# A nanobody against a UPF0346 protein

## The starting design

The target is the UPF0346 protein GCM10007140_07770 from Bacillaceae, and the binder is a nanobody. All structures and binding effects described here are computed, and would need confirming by experiment.

Target sequence: MSKSFYHFMMKHRVPGSKKLLEQLANNMYDDHDFPKQSYDYDEVSRYLEMNGSYLLSMSLFDEAWTLYESE

Starting nanobody: QLQLVESGGGLVQAGGSLRLSCTASGFNYNMGWFRQGPGKEREFVASISRYRGRTYYADSVKGRFTISRDNAKNTLYLQMNSLKSEDTAVYYCAAGLGIAIPDLDIPIYWGKGTRVTVSS

The predicted pose of the binder on its target:
């Protein structure tokens, strides 16, 4: 993976979007404490479980991570 | 092309148990089970993530159904206990890079389904 998960997701930001992946990217952008340099699934997963009130389900995160790995 | 073949459906009495299997020709996916009851839209039942075996369940089946996978056999399972008449449906195995994210147009691979009928 050539970039962190945060930076991968930032290309999916679309202000005002109704699409789930783009909404997650928008919310991550507004989350100033996000571990922006992480390539580590377990680190990001734990962060979102503890601090990701904007994430409707960890299944959305896992599917976003699958896309990140396919890059 | 990913191929999914379900088996294990049948007729079962309420309160009974049934185990569904889904054999996949490839296995590096998020996988799950959906069902479609008579006159209803297809609905999510359970999924298992590619990562750490994390599982997710619809509220209507929590505590009664267990999803699992056996990577050595390329097989996904759904153990269904305490079956109710409301569980009567055609059950579909699903696989994909994402099975719950509609907004990316990611292809979801579906099996042909296996019928489960729960008699009272």
């Amino acid at each position: 993976m050539s970039k962190s998960f945060y930076h991968f997701m930032m290309k999916h930001r679309v202000p005002g979007s109704k699409k789930l992946l783009e909404q997650l990217a928008n919310n991550m952008y507004d989350d100033h404490d996000f571990p922006k340099q992480s390539y580590d699934y377990d680190e990001v997963s734990r962060y979102l479980e503890m601090n990701g009130s904007y994430l409707l389900s960890m299944s959305l995160f896992d599917e976003a991570w699958t896309l990140y790995e396919s890059e | 092309q990913l191929q999914l073949v379900e088996s294990g459906g049948g007729l079962v009495q309420a309160g009974g148990s049934l185990r569904l299997s889904c054999t996949a020709s490839g296995f590096n996916y998020n996988m799950g089970w959906f069902r479609q009851g008579p006159g209803k839209e297809r609905e999510f039942v359970a999924s298992i993530s590619r990562y750490r075996g994390r599982t997710y369940y619809a509220d209507s089946v929590k505590g009664r159904f267990t999803i699992s996978r056996d990577n050595a056999k390329n097989t996904l399972y759904l153990q269904m206990n305490s079956l109710k008449s409301e569980d009567t449906a055609v059950y579909y195995c699903a696989a994909g890079l994402g099975i719950a994210i509609p907004d990316l147009d990611i292809p979801i691979y579906w099996g042909k389904g296996t019928r489960v009928t729960v008699s009272s």

Residues are numbered sequentially along each chain, rather than by an antibody scheme.

The nanobody sits on a mostly helical surface with acidic and hydrophobic patches. Its Arg50, Arg52 and Arg54 form salt bridges with the target's Glu69, Asp42, Glu49 and Asp62, while its Tyr51 lies against the target's Tyr41, Trp65 and Thr66. Nearby, the backbone of binder residues 99 to 101 hydrogen-bonds to the target's Glu63, and the binder's Ile101, Leu104 and Ile106 rest among target leucines.

Each mutant is made from, and compared with, the best design so far, called the reference. At first this is the starting design.

## R54S and I101T

With R54S and I101T, binding is predicted to suffer. In the reference, Arg54 pairs with the target's Glu49 and Asp62 and hydrogen-bonds to its Tyr41 and Ser45, while Ile101 touches the target's Leu60 and Glu63. Serine lacks arginine's charge and reach, and threonine offers less nonpolar surface than isoleucine. Either loss could matter, but the mutant cannot be placed reliably on the target.

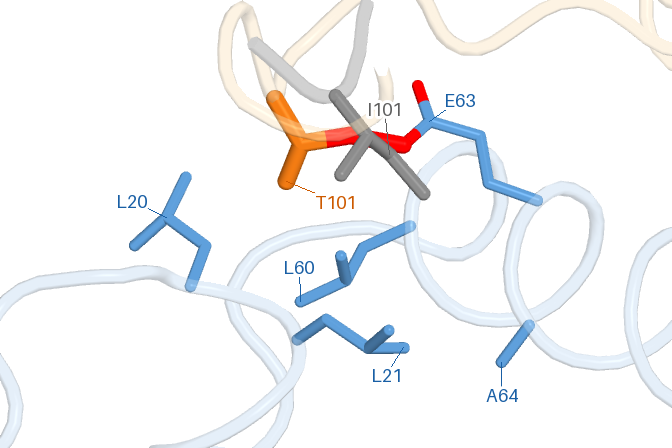
I101T, with the old side chain in gray, the new one in orange and target residues, including Leu60 and Glu63, in blue. In every panel, a dashed line is a polar contact in that particular model; the discussion ignores those that don't recur across predictions.

## N30S and R52P

The computed effect of N30S and R52P on binding is unfavorable. The reference's Asn30 hydrogen-bonds to the target's Thr66, and its Arg52 lies against the target's Tyr41 while pairing with Asp42. The mutant's position is uncertain, but serine may fall short of the threonine, and proline both removes a charge and constrains the loop.

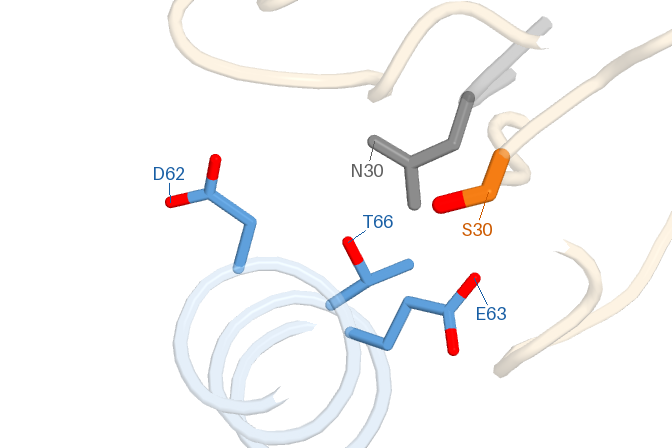
N30S beside the target's Asp62, Glu63 and Thr66.

## R52A and R54K

Following R52A and R54K, predicted affinity decreases, and no dependable binding arrangement emerges. Alanine cannot replace the salt bridge to the target's Asp42. Lysine keeps the charge at binder position 54, but its single amino group may be a poor substitute for a guanidinium group that engages several partners at once.

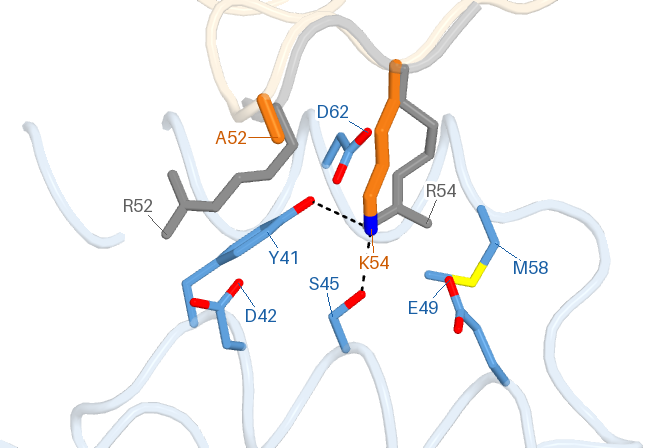
R54K and R52A near the target's Tyr41, Asp42, Glu49 and Asp62.

## N30D, S49N and Y51F

When N30D, S49N and Y51F are combined, modelled binding weakens. All three original residues make hydrogen bonds: Asn30 to the target's Thr66, Ser49 to its Asp62, and Tyr51 to its Thr66 and Glu69. The new contacts are unresolved. Plausible costs include a negative charge near an acidic helix, extra bulk at position 49 and the missing tyrosine hydroxyl.

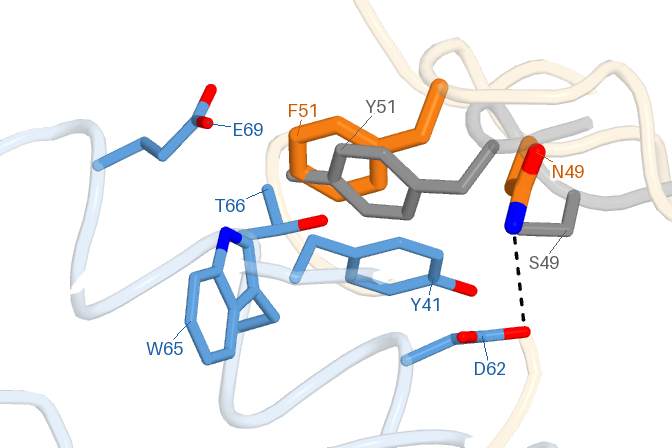
Y51F and S49N with the target's Tyr41, Asp62, Trp65, Thr66 and Glu69.

## R50H and R52I

R50H with R52I has an unfavorable predicted effect. The two arginines pair with the target's Glu69 and Asp42, respectively, and neither a mostly neutral histidine nor a nonpolar isoleucine offers the same attraction. Poorer charge matching is a likely explanation, though there is no trustworthy model of this complex.

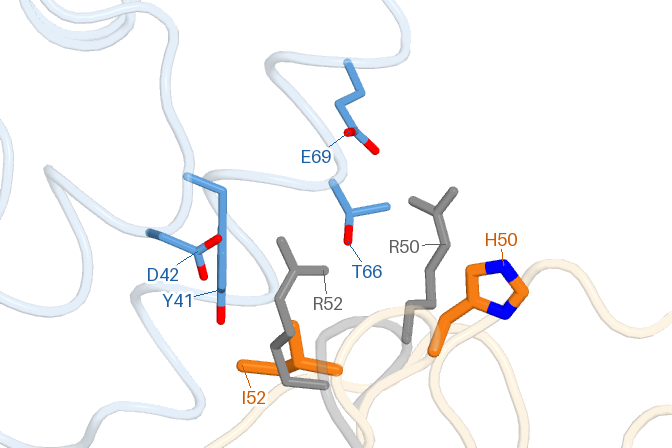
R52I and R50H, overlaid on the reference pose, near the target's Tyr41, Asp42, Thr66 and Glu69.

## Y51H, Y56F and I101L

After Y51H, Y56F and I101L, predicted affinity increases greatly. His51 keeps tyrosine's contacts with the target's Tyr41, Asp62 and Trp65 and a hydrogen bond to Glu69, but leaves Thr66. Phe56 gives up a hydrogen bond to the target's Asp62 and moves from its Met58 and Ser59 to Ser57 and Leu60.

Leu101 retains isoleucine's contacts and also reaches the target's Leu20 and Leu21, while the binder's Arg52 gains a salt bridge to the target's Glu49. Wider hydrophobic contact and the added charge pair may outweigh the lost hydrogen bonds, although no single change can be credited. This mutant becomes the reference.

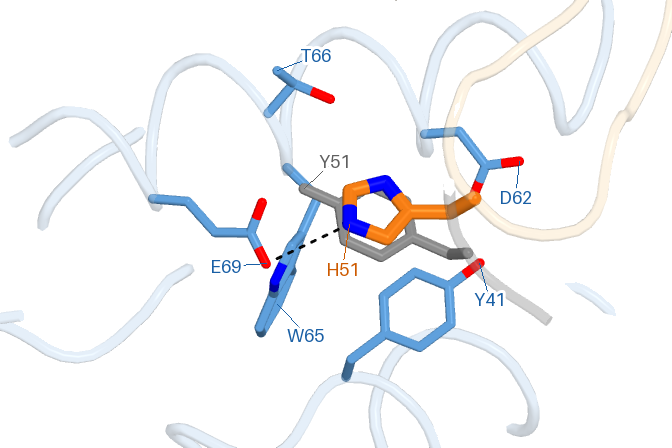
Y51H among the target's Tyr41, Asp62, Trp65, Thr66 and Glu69.

## S47Q and R54Y

With S47Q and R54Y, binding is expected to suffer badly, and the mutant finds no convincing placement. Ser47 only grazes the target's Ser59 and Glu63, so it has little contact to lose, though glutamine could crowd the site. Tyrosine at position 54 cannot reproduce the salt bridges to the target's Glu49 and Asp62.

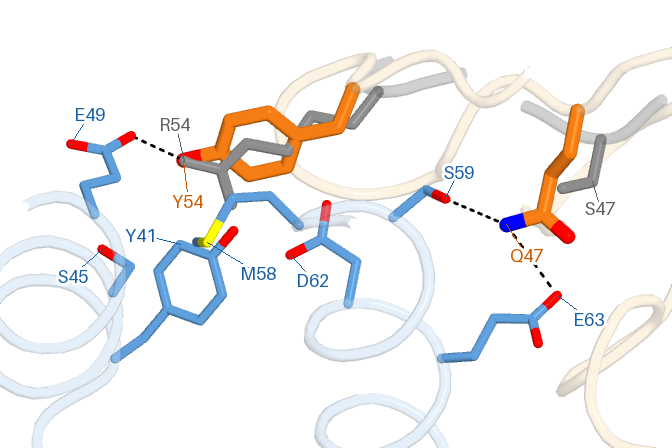
R54Y and S47Q near the target's Glu49, Ser59, Asp62 and Glu63.

## N30D, L97A and L101D

The computed effect of N30D, L97A and L101D is strongly unfavorable. In the reference, Asn30 touches the target's Glu63 and Thr66, Leu97 covers its Thr66 and Leu67, and Leu101 sits among its leucines. The mutant's geometry is uncertain, but alanine probably sacrifices packing, and the aspartates would bring negative charge near the target's Glu63, one of them into nonpolar surroundings.

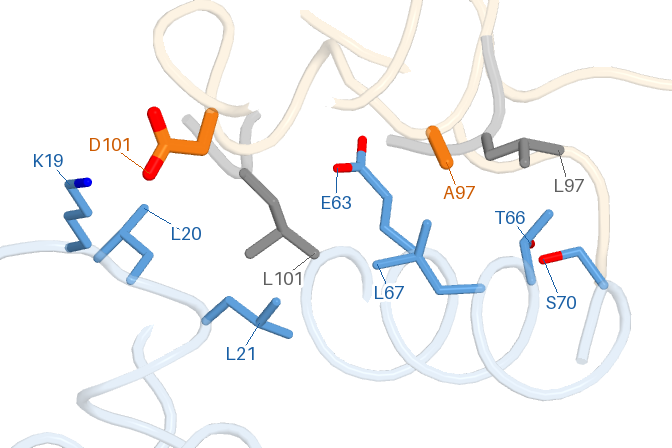
L101D and L97A, overlaid on the reference pose, with the target's Leu20, Leu21, Glu63, Thr66 and Leu67.

## G98A and L101F

Following G98A and L101F, predicted affinity increases. Where Gly98 scarcely meets the target's Glu63, alanine rests against both Glu63 and Leu67. Phe101 keeps leucine's packing partners and adds the target's Ala64 and Leu67. Better filling of this patch seems to offset two losses: the backbone hydrogen bond from position 101 to the target's Glu63, and His51's contact with the target's Trp65. Both changes pass into the reference.

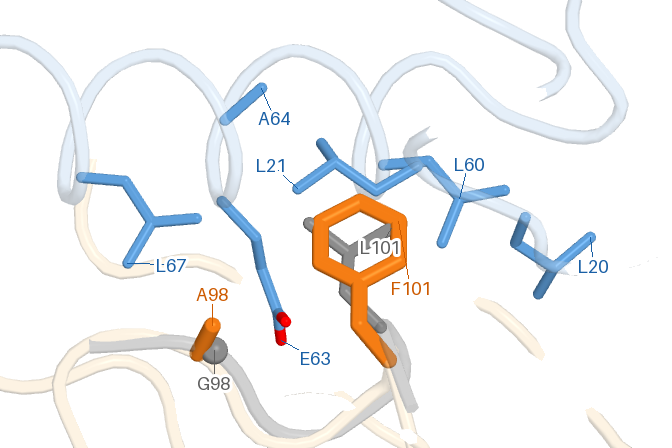
L101F and G98A with the target's Leu20, Leu21, Leu60, Glu63, Ala64 and Leu67.

## R54G and A100V

With R54G and A100V, modelled binding weakens sharply. Glycine removes the side chain that links the target's Tyr41, Ser45, Glu49 and Asp62, which is probably costly. Ala100 binds the target's Glu63 through its backbone, and without a reliable structure valine's influence on that bond is unknown.

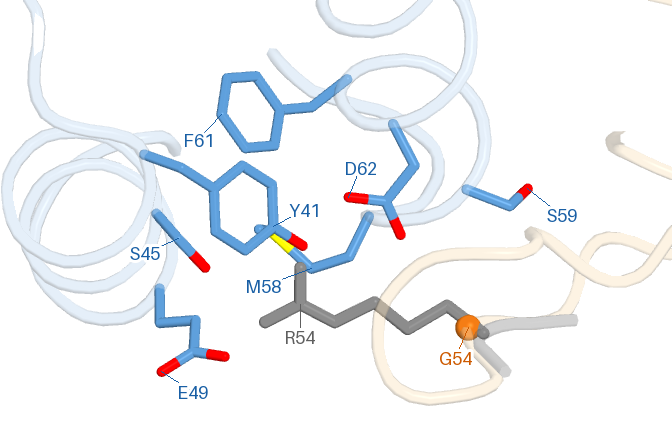
R54G beside the target's Tyr41, Ser45, Glu49 and Asp62.

## A98G and F101D

The predicted effect of A98G and F101D is very unfavorable, and the binding mode is left undefined. Glycine withdraws the methyl group beside the target's Glu63 and Leu67. Aspartate replaces a ring surrounded by target leucines with a carboxylate, which would be costly to strip of water and might be repelled by the target's Glu63.

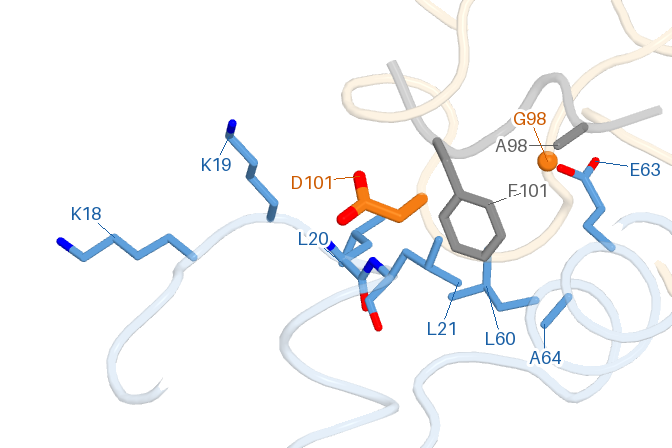
F101D and A98G, overlaid on the reference pose, near the target's Leu20, Leu21, Leu60 and Glu63.

## S49L and A98E

After S49L and A98E, computed affinity falls steeply. Leu49 still touches the target's Ser59 and Asp62 but loses serine's hydrogen bond to the latter. Glu98 keeps contact with the target's Leu67 while placing a like charge close to its Glu63. The binder's Arg52 also loses its bonds to the target's Ser45 and Glu49. These polar penalties apparently exceed the gains in contact at the binder's Leu97 and Phe101.

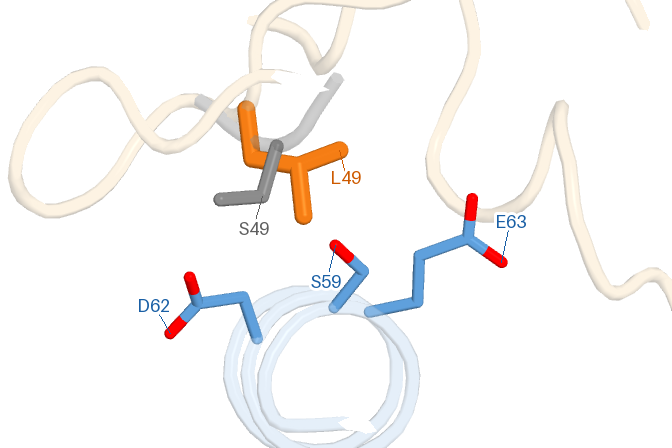
S49L beside the target's Ser59, Asp62 and Glu63.

## F56Y and A100W

With F56Y and A100W, binding is predicted to suffer greatly. Tyr56 stays against the target's Leu56 and Ser57 but leaves Leu60. Trp100 keeps the backbone bond to the target's Glu63, spreads across its Leu56, Ser57 and Leu60, and hydrogen-bonds to Ser59. Elsewhere, the binder's Arg52 and Thr55 lose hydrogen bonds, while its His51 regains the target's Trp65. The contacts do not readily explain so large a decline.

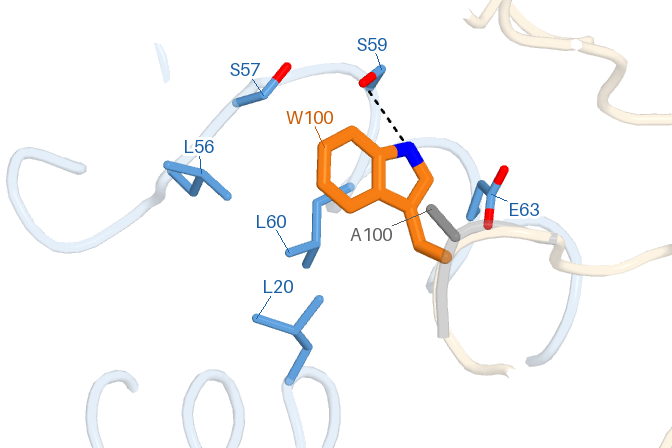
A100W with the target's Leu56, Ser57, Ser59, Leu60 and Glu63.

## N30H and S49F

N30H with S49F has a strongly unfavorable computed effect. In the reference, Asn30 and Ser49 are compact hydrogen-bonding partners for the target's Thr66 and Asp62. Rings may fit poorly so close to the helix, and the phenylalanine side chain cannot replace serine's bond, but the mutant's placement is too uncertain to confirm this.

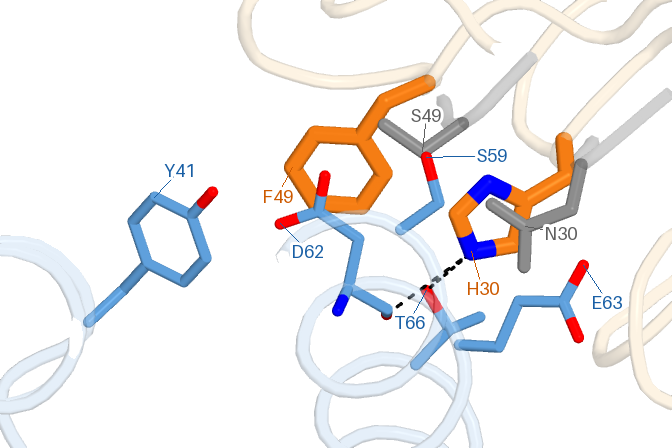
N30H and S49F near the target's Ser59, Asp62, Glu63 and Thr66.

## A100L and P107E

Following A100L and P107E, predicted affinity increases. Leu100 preserves the backbone bond to the target's Glu63 and adds packing against its Ser59, Leu60 and Glu63. The binder's His51 regains the target's Trp65, while its Ser49, Arg54 and Thr55 give up contacts with the target's Ser59 or Ser57. Leucine's packing is a plausible source of the gain. Neither proline nor glutamate at position 107 makes lasting contact with the target, though an indirect effect remains possible. Both changes join the reference.

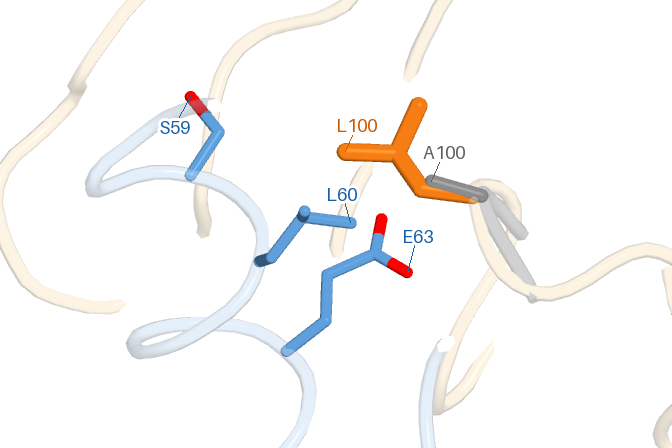
A100L beside the target's Ser59, Leu60 and Glu63.

## F101L and D103Y

With F101L and D103Y, modelled binding suffers greatly. Leu101 touches only the target's Leu21 and Leu60, losing phenylalanine's reach to Leu20, Glu63 and Leu67, and the binder's Leu100 parts from the target's Leu60. Tyr103 remains against the target's Lys19 and adds hydrogen bonds to the backbone of its Leu20 and Leu21. These bonds apparently do not repay the thinner packing, and the reference is unchanged.

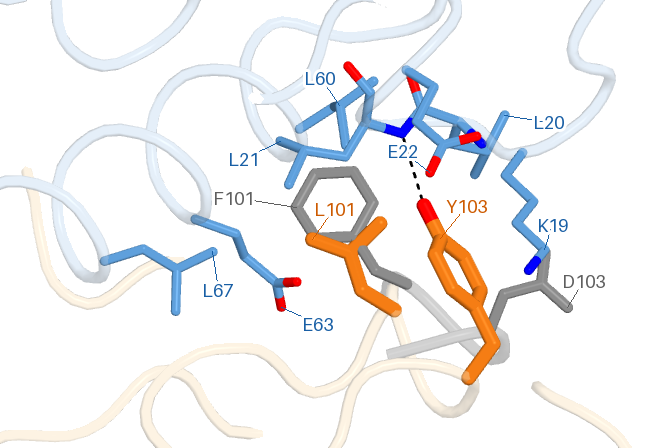
F101L and D103Y with the target's Lys19, Leu20, Leu21, Leu60 and Leu67.

## The resulting design

The best design overall carries Y51H, Y56F, G98A, A100L, I101F and P107E. It is predicted to bind far better than the starting design, and its interface is modelled with confidence.

Final nanobody: QLQLVESGGGLVQAGGSLRLSCTASGFNYNMGWFRQGPGKEREFVASISRHRGRTFYADSVKGRFTISRDNAKNTLYLQMNSLKSEDTAVYYCAAGLAILFPDLDIEIYWGKGTRVTVSS

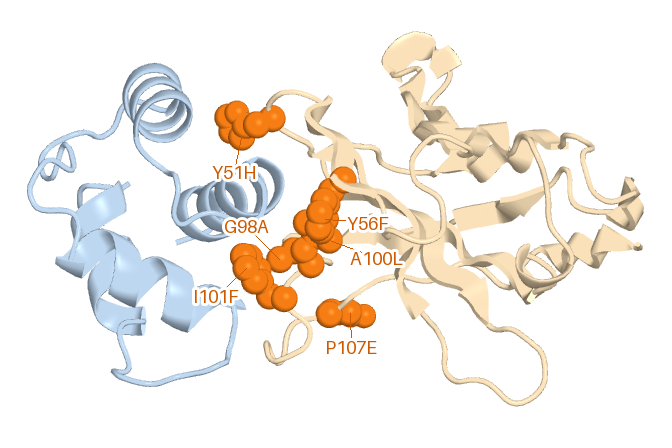
The whole final complex, with the target in pale blue, the binder in pale orange and side chains that differ from the start as orange spheres.

## What this target wants from a binder

Because every mutant combines changes, preferences at single positions are inferences. Opposite the target's Asp42, Glu49, Asp62 and Glu69, the predictions favor arginines at binder positions 50, 52 and 54. They also favor compact hydrogen-bonding side chains at 30 and 49, with histidine at 51 providing both a ring and a polar contact.

Against the target's leucines, the predictions favor nonpolar side chains of suitable size: phenylalanine at 56 and 101, alanine at 98 and leucine at 100, with the backbone of 99 and 100 bonded to the target's Glu63. They argue against replacing the arginines, enlarging position 49, or placing acids at 30, 98 or 101, all near that glutamate. Bulk alone is no guide, since the mutant with tryptophan at 100 gains contacts there yet is predicted to bind much more weakly.